Mutating an antibody Fv against a Paenibacillaceae nuclease-domain protein

The surface covered by this antibody was mainly a helix near the target's C-terminus, the loop and strand that follow it, and a second loop from earlier in the chain. It combined glutamates and lysines with prolines and aromatic rings. The target was a Phage-Barnase-EndoU-ColicinE5/D-RelE like nuclease 3 domain-containing protein from Paenibacillaceae, possibly just one domain of it.

Target sequence: MPEKIGIIKTKEIQHLGLTVPVGTPIFIGDQNREHMRDQHPEDYRNYGHYLNEIIAQPDYVAKHPKDGSIQYIKEYGSPEDRVLVAVRMTAKGTFFARTLFVMSKEKWTSYSENEYLFPYI

Starting Fv: VH: EVQLVQSGAEVKKPGESLKISCKGSGYNFTSLNIGWVRQMPGKGLEWMGMINLLFDVIRYSPSFQGQVTISADKSITTAYLQWSSLKASDTAMYYCARPRIRYEDEADSPWGQGTLVTVSS VL: DIVMTQTPLSSPVTLGQPASISCRSSQSLLYSDGNDALSWLQQRPGQPPRLLIYKASNRASGVPDRFSGSGAGTDFTLKISRVEAEDVGVYYCMQSLQSPVTFGGGTKVEIK

Modelled complex:
């Protein structure tokens, strides 16, 4: 059964030009958690328990240029890991968290240099 | 060390097609932007557009939209600039470059050696 | 588009004397990280451009310390403290705050 882990908030709507209402729920299901664990097992082990925090209080938001997913990014540690949680809308309009991983320097640079990324304030 | 190596000089007639290339080496080409710059004889630099290889996203400068096609082949780390029908006014030096938009650290920002395109009847 | 206006168009300089090049942008180049997204390029005769200065004031690797950049917001300056023969060429300012990237019109530095 899917769990509500957050909501879409004013700042990501404004930065990313989203058309959904403030408060639109974000869910996660067992299949989503299994996918995160299977794709990035060490990242999920280290940061999977921070999913709610990353969505609630990110340091940055981005919109993926191809699939349109909302990406919440939070920095942890020194030197920092930049942990990304990707949230995608289903065909029925429901938002699910699907992906968690630590960003590579190359991916961070590409997001910054292509203007996909916005500080969350 | 990052390098951009361009294809050789071209002499063409009006109406002919042309595709020139920019091959990258020494870095992860597929996660970066490659831009194209025109320099008409005796004139300054003009930004034509760029391609992001991580997401296959192309952005043209407005004055070049519809005038050229930017593309890439990631399997051989090569970006392309092409014309379907050359005009005499396309006579110029063309550079590829690695643009560093909003970069956050010291960055290598290489330029290719240039490709001279001469279009004359 | 951000318009970049560069002066002078030509700067003939006696060898060993200073040169100063000005660049003005139509809007602030300050990015949210506290840095100005302004670069200076050098193009020697017959050569591609190369990066001299990034973030308004930082010298690129291998650039002599006689080159310095200053300014913020909309007004920027490139200075060459003592011009050498190898400094002959055209200098461009370039904004990289937002797409499309735009250039100043260039300043030709030559020895008189």
């Amino acid at each position: 059964m899917p769990e509500k882990i957050g909501i879409i908030k004013t700042k990501e709507i404004q930065h990313l030009g989203l058309t959904v209402p403030v408060g639109t729920p974000i869910f996660i299901g067992d299949q989503n958690r299994e996918h995160m664990r299977d794709q990035h097992p060490e990242d999920y082990r280290n940061y999977g328990h921070y999913l709610n925090e990353i969505i609630a209080q990110p340091d940055y938001v981005a919109k993926h240029p191809k699939d349109g997913s909302i990406q919440y990014i939070k920095e942890y540690g020194s030197p920092e890991d930049r942990v990304l949680v990707a949230v995608r809308m289903t065909a029925k309009g429901t938002f699910f968290a699907r992906t968690l991983f630590v960003m590579s320097k190359e991916k961070w640079t590409s997001y910054s240099e292509n203007e996909y990324l916005f500080p969350y304030i | 060390e990052v390098q951009l190596v361009q294809s050789g000089a071209e002499v063409k007639k009006p109406g002919e097609s042309l595709k020139i290339s920019c091959k990258g080496s020494g870095y992860n080409f597929t996660s970066l932007n490659i831009g194209w710059v025109r320099q008409m004889p005796g004139k300054g630099l003009e930004w034509m557009g760029m391609i992001n290889l991580l997401f296959d996203v192309i952005r043209y400068s407005p004055s070049f939209q519809g005038q050229v096609t930017i593309s890439a082949d990631k399997s051989i780390t090569t970006a392309y600039l092409q014309w379907s029908s050359l005009k005499a006014s396309d006579t110029a030096m063309y550079y590829c470059a690695r643009p560093r938009i909003r970069y956050e650290d010291e960055a290598d920002s290489p330029w290719g050696q240039g490709t001279l395109v001469t279009v004359s009847s | 588009d951000i318009v970049m206006t560069q002066t002078p168009l030509s700067s003939p300089v006696t060898l060993g004397q200073p040169a100063s090049i000005s660049c003005r942008s139509s809007q602030s180049l300050l990015y949210s990280d506290g840095n100005d997204a302004l670069s200076w390029l050098q193009q020697r005769p017959g050569q591609p451009p190369r990066l001299l200065i990034y973030k308004a004031s930082n010298r690129a690797s291998g650039v002599p310390d006689r080159f310095s950049g200053s300014g913020a917001g909309t007004d920027f300056t490139l200075k060459i403290s003592r011009v050498e023969a190898e400094d002959v060429g055209v200098y461009y300012c370039m904004q990289s705050l937002q797409s499309p990237v735009t250039f100043g019109g260039g300043t030709k530095v030559e020895i008189k």

Nothing was measured in a lab, so all structures and effects on binding are predictions. Numbering runs sequentially along each chain and follows no antibody scheme. Each mutant was made from, and compared with, the best design so far, called the reference.

The first mutant combined heavy-chain Asn52Ser, Phe55Met and Arg100Tyr. Asn52 had hydrogen-bonded to target Ser110 and touched Asn114, while Arg100 had formed a salt bridge with target Glu113. Phe55 had nestled among target His64, Pro65, Tyr111 and Tyr116, with a backbone hydrogen bond to Lys66. Predicted affinity fell. No reliable pose emerged, though giving up both a well-packed ring and a charge pair was a plausible cost.

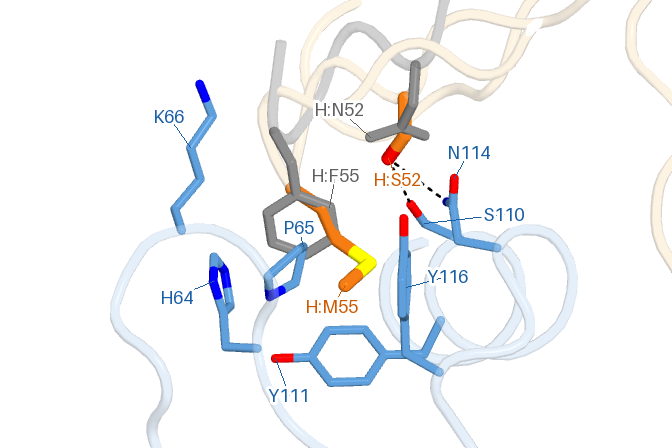
Heavy-chain Phe55Met and Asn52Ser near target His64, Pro65, Ser110 and Asn114, with old side chains gray, new ones orange and target residues blue. The close-ups each come from a single predicted structure, whose polar contacts are dashed; the description keeps to bonds found in a majority of the models.

The second mutant carried heavy-chain Asn52His and Leu54Asn, in CDR-H2, where both original residues had contacted Ser110 on the target helix. The pair was predicted to be harmful. The complex could not be placed with confidence, so crowding by histidine and the loss of leucine's hydrophobic contact remained guesses.

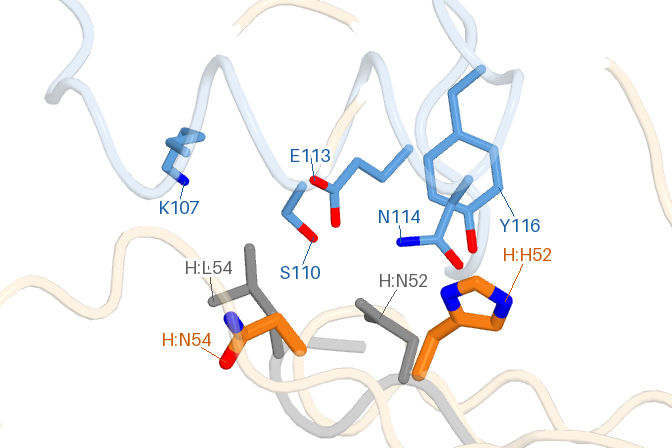
Heavy-chain Asn52His and Leu54Asn, laid onto the reference pose beside target Lys107, Ser110 and Asn114.

Next came heavy-chain Phe55Ser and Arg59Met with light-chain Ser32Thr. Phe55 had occupied the patch around target Pro65, Arg59 had bonded to target Glu115 and the Asn114 backbone, and Ser32 had rested against target Pro119. Predicted binding was reduced, and the starting Fv remained the reference. Again there was no trustworthy pose, but serine cannot replace a ring's surface, nor methionine a positive charge, and either loss may have mattered.

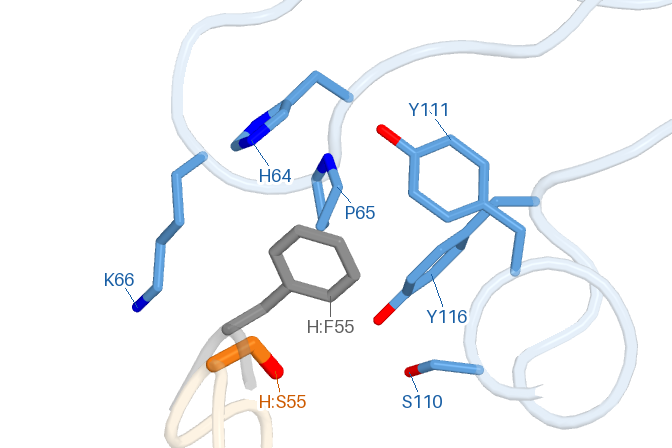
Heavy-chain Phe55Ser, overlaid on the reference pose with target His64, Pro65, Tyr111 and Tyr116.

The fourth mutant paired heavy-chain Leu54Tyr with light-chain Tyr31Phe. The leucine had touched only target Ser110, and the light-chain tyrosine had held no stable contact. Predicted affinity rose, making this the reference. Tyr54 lay along target Glu106, Lys107 and Ser110, while Phe31 met target Phe118 and Pro119. Nearby, heavy-chain Asn52 lost its hydrogen bond to target Ser110. A broad ring probably covered the helix better, and a ring without a hydroxyl may have suited the nonpolar strand, but their contributions could not be separated.

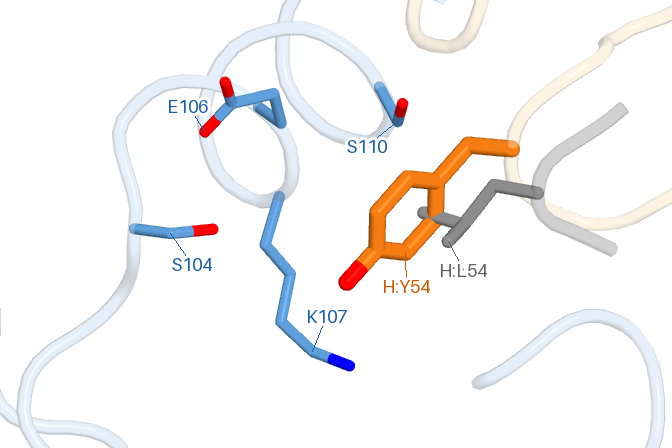
Heavy-chain Leu54Tyr beside target Glu106, Lys107 and Ser110.

Heavy-chain Pro99Ala and Glu104Arg followed, both in CDR-H3. Pro99 had made no consistent contact. Glu104, which bonded to target Arg82 and Trp108 in the starting model, only grazed target Glu113 in the reference. This mutant was superior by the score and was carried forward. Ala99 brushed target Glu113, and Arg104 lightly met target Tyr60, Ser112 and Pro119. Such faint contacts did not explain the gain, although a less constrained backbone or a positive charge near the target's glutamates might have helped.

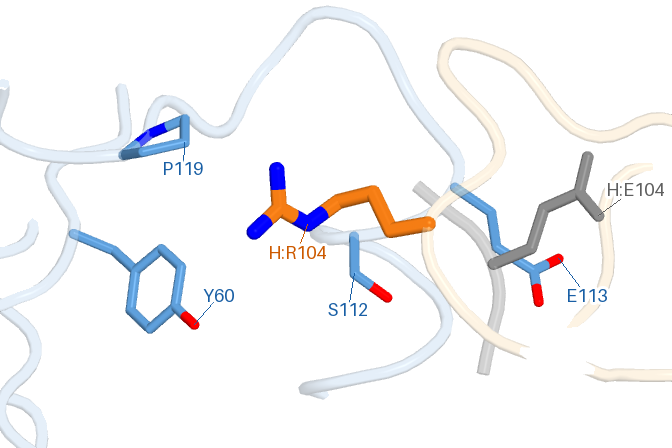
Heavy-chain Glu104Arg with target Tyr60, Ser112, Glu113 and Pro119.

The sixth mutant joined heavy-chain Arg102Gly to light-chain Asn58Thr and Ser99Thr. Arg102 had lain against target Glu115 and Phe118, Ser99 had hydrogen-bonded to the same glutamate, and Asn58 had no regular partner. The combination was predicted to be damaging. Thr99 kept the hydrogen bonds, while Gly102 and Thr58 made no lasting contact. Removing the long arginine side chain was therefore the likeliest cause.

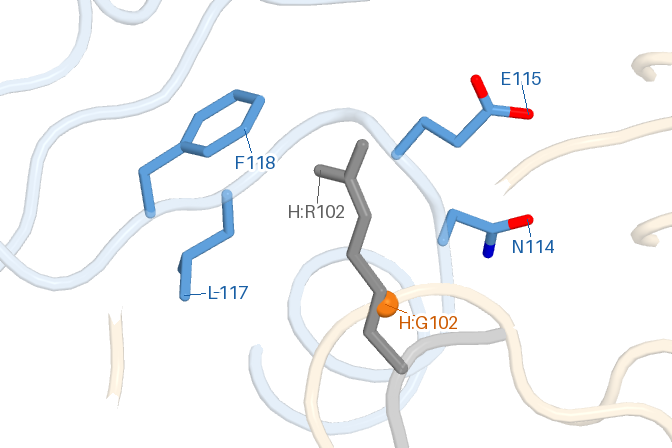
Heavy-chain Arg102Gly near target Glu115 and Phe118.

In the seventh, heavy-chain Asp56Ser accompanied light-chain Asp33Trp and Asp36Asn. Asp56 had bonded through its backbone to target Lys66, Asp33 had skimmed target Pro119 and Ile121, and Asp36 had not engaged the target. The result was inferior by the score. Ser56 kept the backbone bond, Asn36 stayed unengaged, and Trp33 settled against target Tyr60 and Pro119. However, light-chain Phe31 lost its hold on target Phe118 and Pro119, suggesting that the new ring traded away an existing contact.

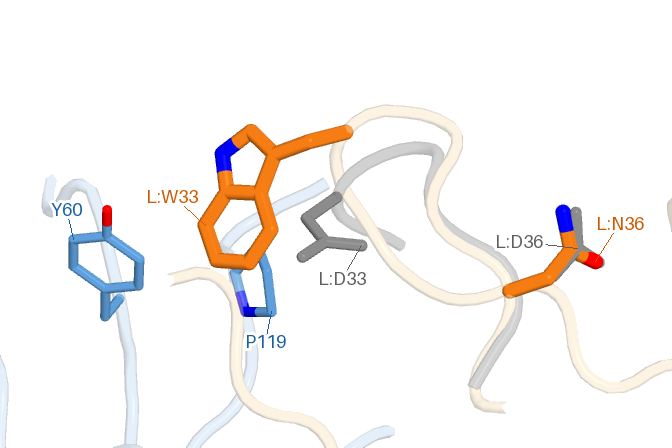
Light-chain Asp33Trp and Asp36Asn near target Tyr60 and Pro119, with the reference binder laid onto the new pose.

The eighth mutant introduced heavy-chain Met50Tyr and Arg98Met. Met50 had just reached target Asn114, whereas Arg98 had formed a salt bridge with target Glu113. Predicted affinity fell. Tyr50 made only glancing contacts with target Asn114, Glu115 and Tyr116, and Met98 made none that persisted. The ring probably offered too little to offset the lost charge pair.

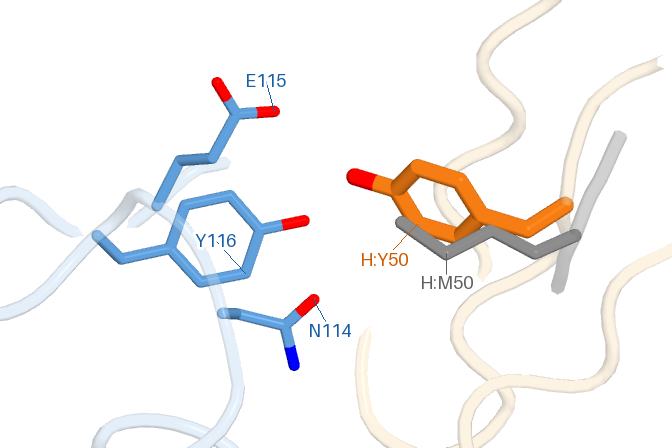
Heavy-chain Met50Tyr beside target Asn114, Glu115 and Tyr116.

Heavy-chain Asn52Ser, Ile101Leu and Tyr103Ile made up the ninth. By now Asn52 only brushed target Ser110 and Asn114, and Tyr103 had no stable contact. Ile101 had lain against target Asn114 and Glu115, with a backbone-to-backbone hydrogen bond to Glu113. The set was predicted to be helpful and became the reference. Leu101 kept the same contacts, Ser52 grazed target Asn114, and Ile103 remained free, so the contacts left the improvement unexplained. Asn52Ser had also been in the first mutant, a reminder that a combination's result need not apply to each member.

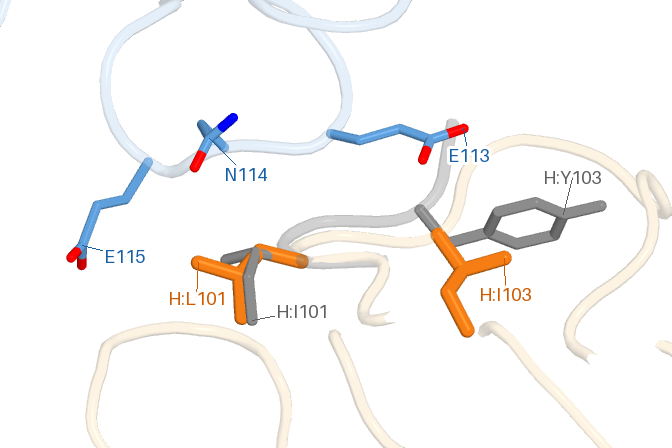
Heavy-chain Ile101Leu and Tyr103Ile with target Glu113, Asn114 and Glu115.

The tenth mutant combined heavy-chain Leu32Tyr with light-chain Asp33Trp. Leu32, in CDR-H1, had no steady partner on the target, and Asp33 had skimmed target Pro119. Predicted binding was greatly reduced. Tyr32 reached target Thr109, and Trp33 reached target Ile121. Meanwhile target Glu113 lost its salt bridge to heavy-chain Arg98 and its packing with heavy-chain Arg100, though it gained a bridge to heavy-chain Arg104. The bulky tyrosine may have disturbed the arginines around that glutamate.

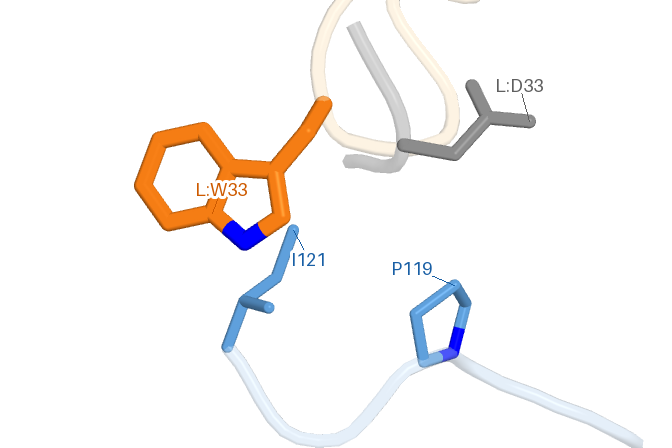
Light-chain Asp33Trp near target Pro119 and Ile121.

Light-chain Asp33Trp was then paired with light-chain Val101Ile. The aspartate had lightly touched target Pro119, and the valine had made no regular contact. This pairing was predicted to be harmful. Trp33 only grazed target Ile121 and Ile101 found no partner, while light-chain Phe31 again came away from target Phe118 and Pro119. That uncompensated loss was the likely reason.

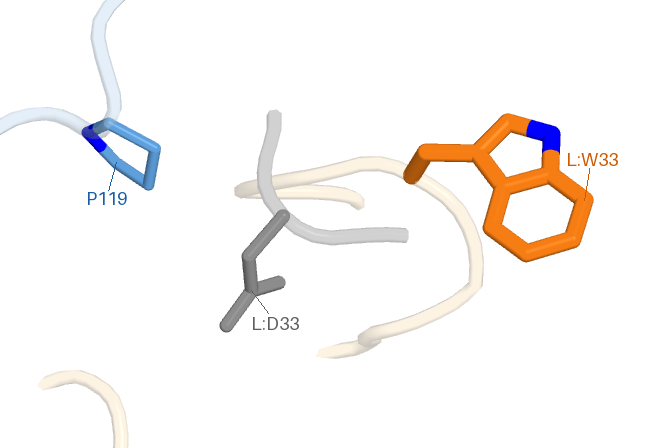
Light-chain Asp33Trp beside target Pro119.

The twelfth mutant carried heavy-chain Asp56Ser with light-chain Asp33Trp and Asn58Thr. The old residues had offered, respectively, a backbone bond to target Lys66, a faint touch on target Pro119 and no stable contact. Predicted binding was essentially unchanged, and the reference stayed. Ser56 retained the bond, Thr58 remained free, and Trp33 lay against target Leu117 and Pro119 without displacing light-chain Phe31. The tryptophan thus seemed tolerable when existing contacts survived, but its extra packing brought no evident benefit.

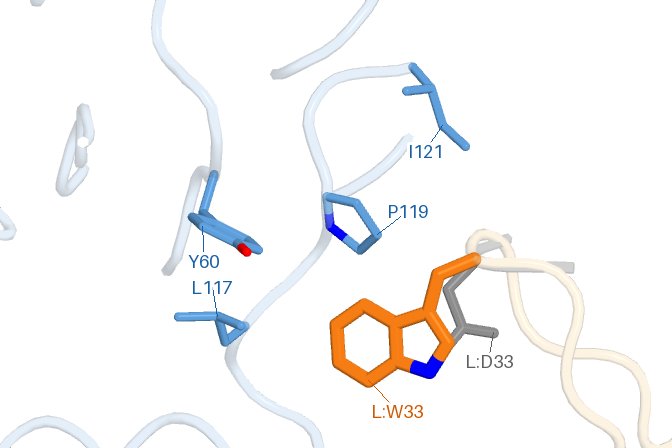
Light-chain Asp33Trp among target Tyr60, Leu117, Pro119 and Ile121.

The thirteenth brought together heavy-chain Leu32Tyr and Asp56Ser and light-chain Val101Ile. Of the original residues, only Asp56 had held the target, through its backbone bond to Lys66. Predicted affinity fell sharply. That bond survived, but Tyr32 pressed against target Thr109 and Glu113, and the salt bridge from heavy-chain Arg98 disappeared again. Heavy-chain Ser31 and Phe55 also lost contacts with the target helix. The tyrosine, shared with the tenth mutant, was the leading suspect.

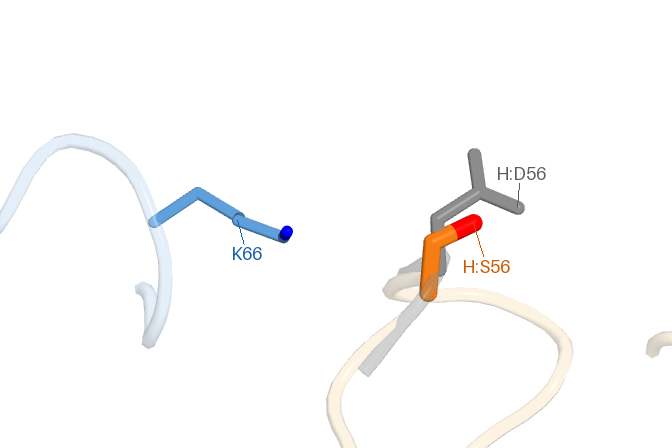
Heavy-chain Asp56Ser beside target Lys66.

Heavy-chain Leu32Tyr was also tried with light-chain Asp33Trp and Ser99Thr. Leu32 had been unengaged, Asp33 had brushed target Pro119, and the Ser99 backbone had bonded to target Glu115. The mutant was far inferior by the score. Trp33 found no stable contact, Thr99 only grazed target Glu115, and light-chain Phe31 lost target Phe118. Tyr32 once more met target Thr109 and Glu113 as heavy-chain Arg98 lost its salt bridge. Although never tested alone, Leu32Tyr had now accompanied the same loss with different partners, which pointed to it as the cause.

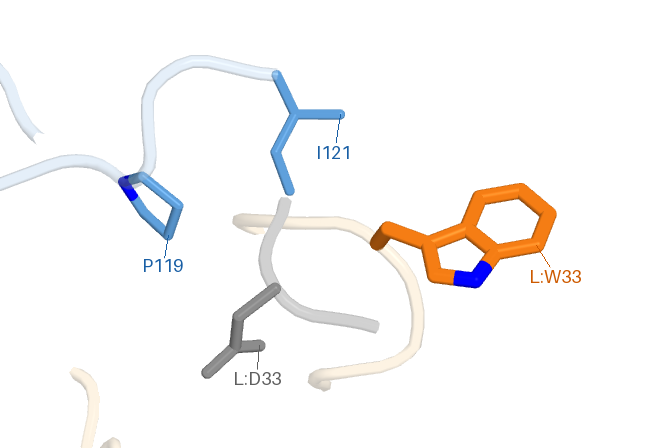
Light-chain Asp33Trp with target Pro119 and Ile121.

The fifteenth mutant combined heavy-chain Asp56Ser and Arg102Gly. Asp56 had made its backbone bond to target Lys66, and Arg102 had rested on target Glu115. The pair was predicted to be severely damaging. Ser56 kept its bond, but Gly102 only skimmed target Ser112 and Asn114. Heavy-chain Ile103 now engaged target Tyr60, Ser112 and Pro119, while light-chain Ser99 lost its bond to target Glu115. Glycine may have let CDR-H3 slip into a less favorable arrangement despite the new contacts.

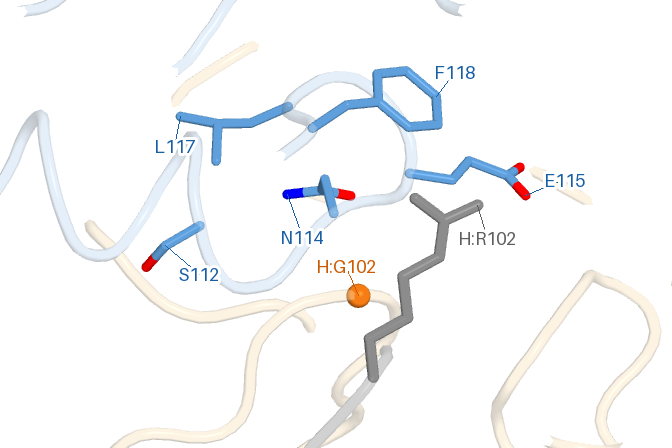
Heavy-chain Arg102Gly near target Ser112, Asn114, Glu115 and Phe118.

In the sixteenth, heavy-chain Arg102Gly came with light-chain Asp36Asn. The arginine had lain against target Glu115, and the aspartate had no consistent partner. Predicted binding was strongly reduced. Neither new residue held the target, and light-chain Phe31 lost contact with target Pro119. Since every mutant containing Gly102 had fared worse, the arginine probably supported the loop's shape as well as touching the target.

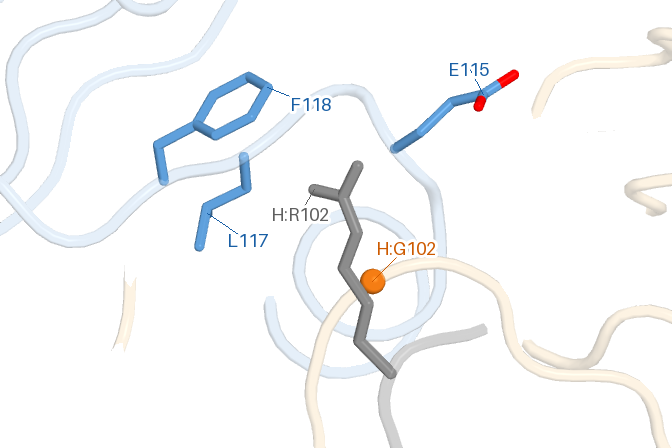
Heavy-chain Arg102Gly with target Glu115, Leu117 and Phe118.

The best design overall was the ninth mutant, carrying heavy-chain Asn52Ser, Leu54Tyr, Pro99Ala, Ile101Leu, Tyr103Ile and Glu104Arg, plus light-chain Tyr31Phe. It was far superior to the starting Fv by the score, and its interface was predicted with moderate confidence.

Final Fv: VH: EVQLVQSGAEVKKPGESLKISCKGSGYNFTSLNIGWVRQMPGKGLEWMGMISLYFDVIRYSPSFQGQVTISADKSITTAYLQWSSLKASDTAMYYCARARLRIRDEADSPWGQGTLVTVSS VL: DIVMTQTPLSSPVTLGQPASISCRSSQSLLFSDGNDALSWLQQRPGQPPRLLIYKASNRASGVPDRFSGSGAGTDFTLKISRVEAEDVGVYYCMQSLQSPVTFGGGTKVEIK

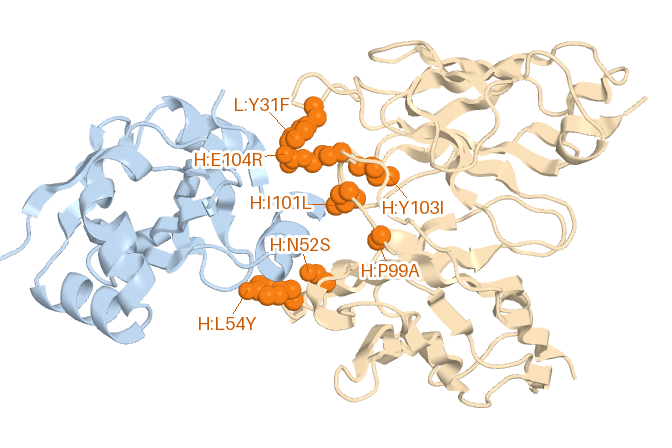
The whole final complex, with the target pale blue, the binder pale orange and side chains that differ from the start as orange spheres.

For this target, the predictions favored positive charge around Glu113 and Glu115. Heavy-chain Arg98 and Arg100 paired with the former, while heavy-chain Arg59 paired with the latter and Arg102 lay against it. Hydrogen bonds from heavy-chain Asn33 and from the backbones of heavy-chain Leu101 and light-chain Ser99 secured the same stretch. Around that polar center, the favored designs placed aromatic rings: heavy-chain Tyr54 on target Lys107 and Ser110, heavy-chain Phe55 among target His64, Pro65, Tyr111 and Tyr116, and light-chain Phe31 on target Phe118 and Pro119.

With the caveat that mutations always came in groups, the predictions argued against removing those arginines or the ring at heavy-chain position 55, and most strongly against tyrosine at heavy-chain 32 and glycine at heavy-chain 102. Tryptophan at light-chain 33 was at best tolerated. Added bulk was favored only where the existing charge pairs with target Glu113 and Glu115 and the aromatic packing stayed in place.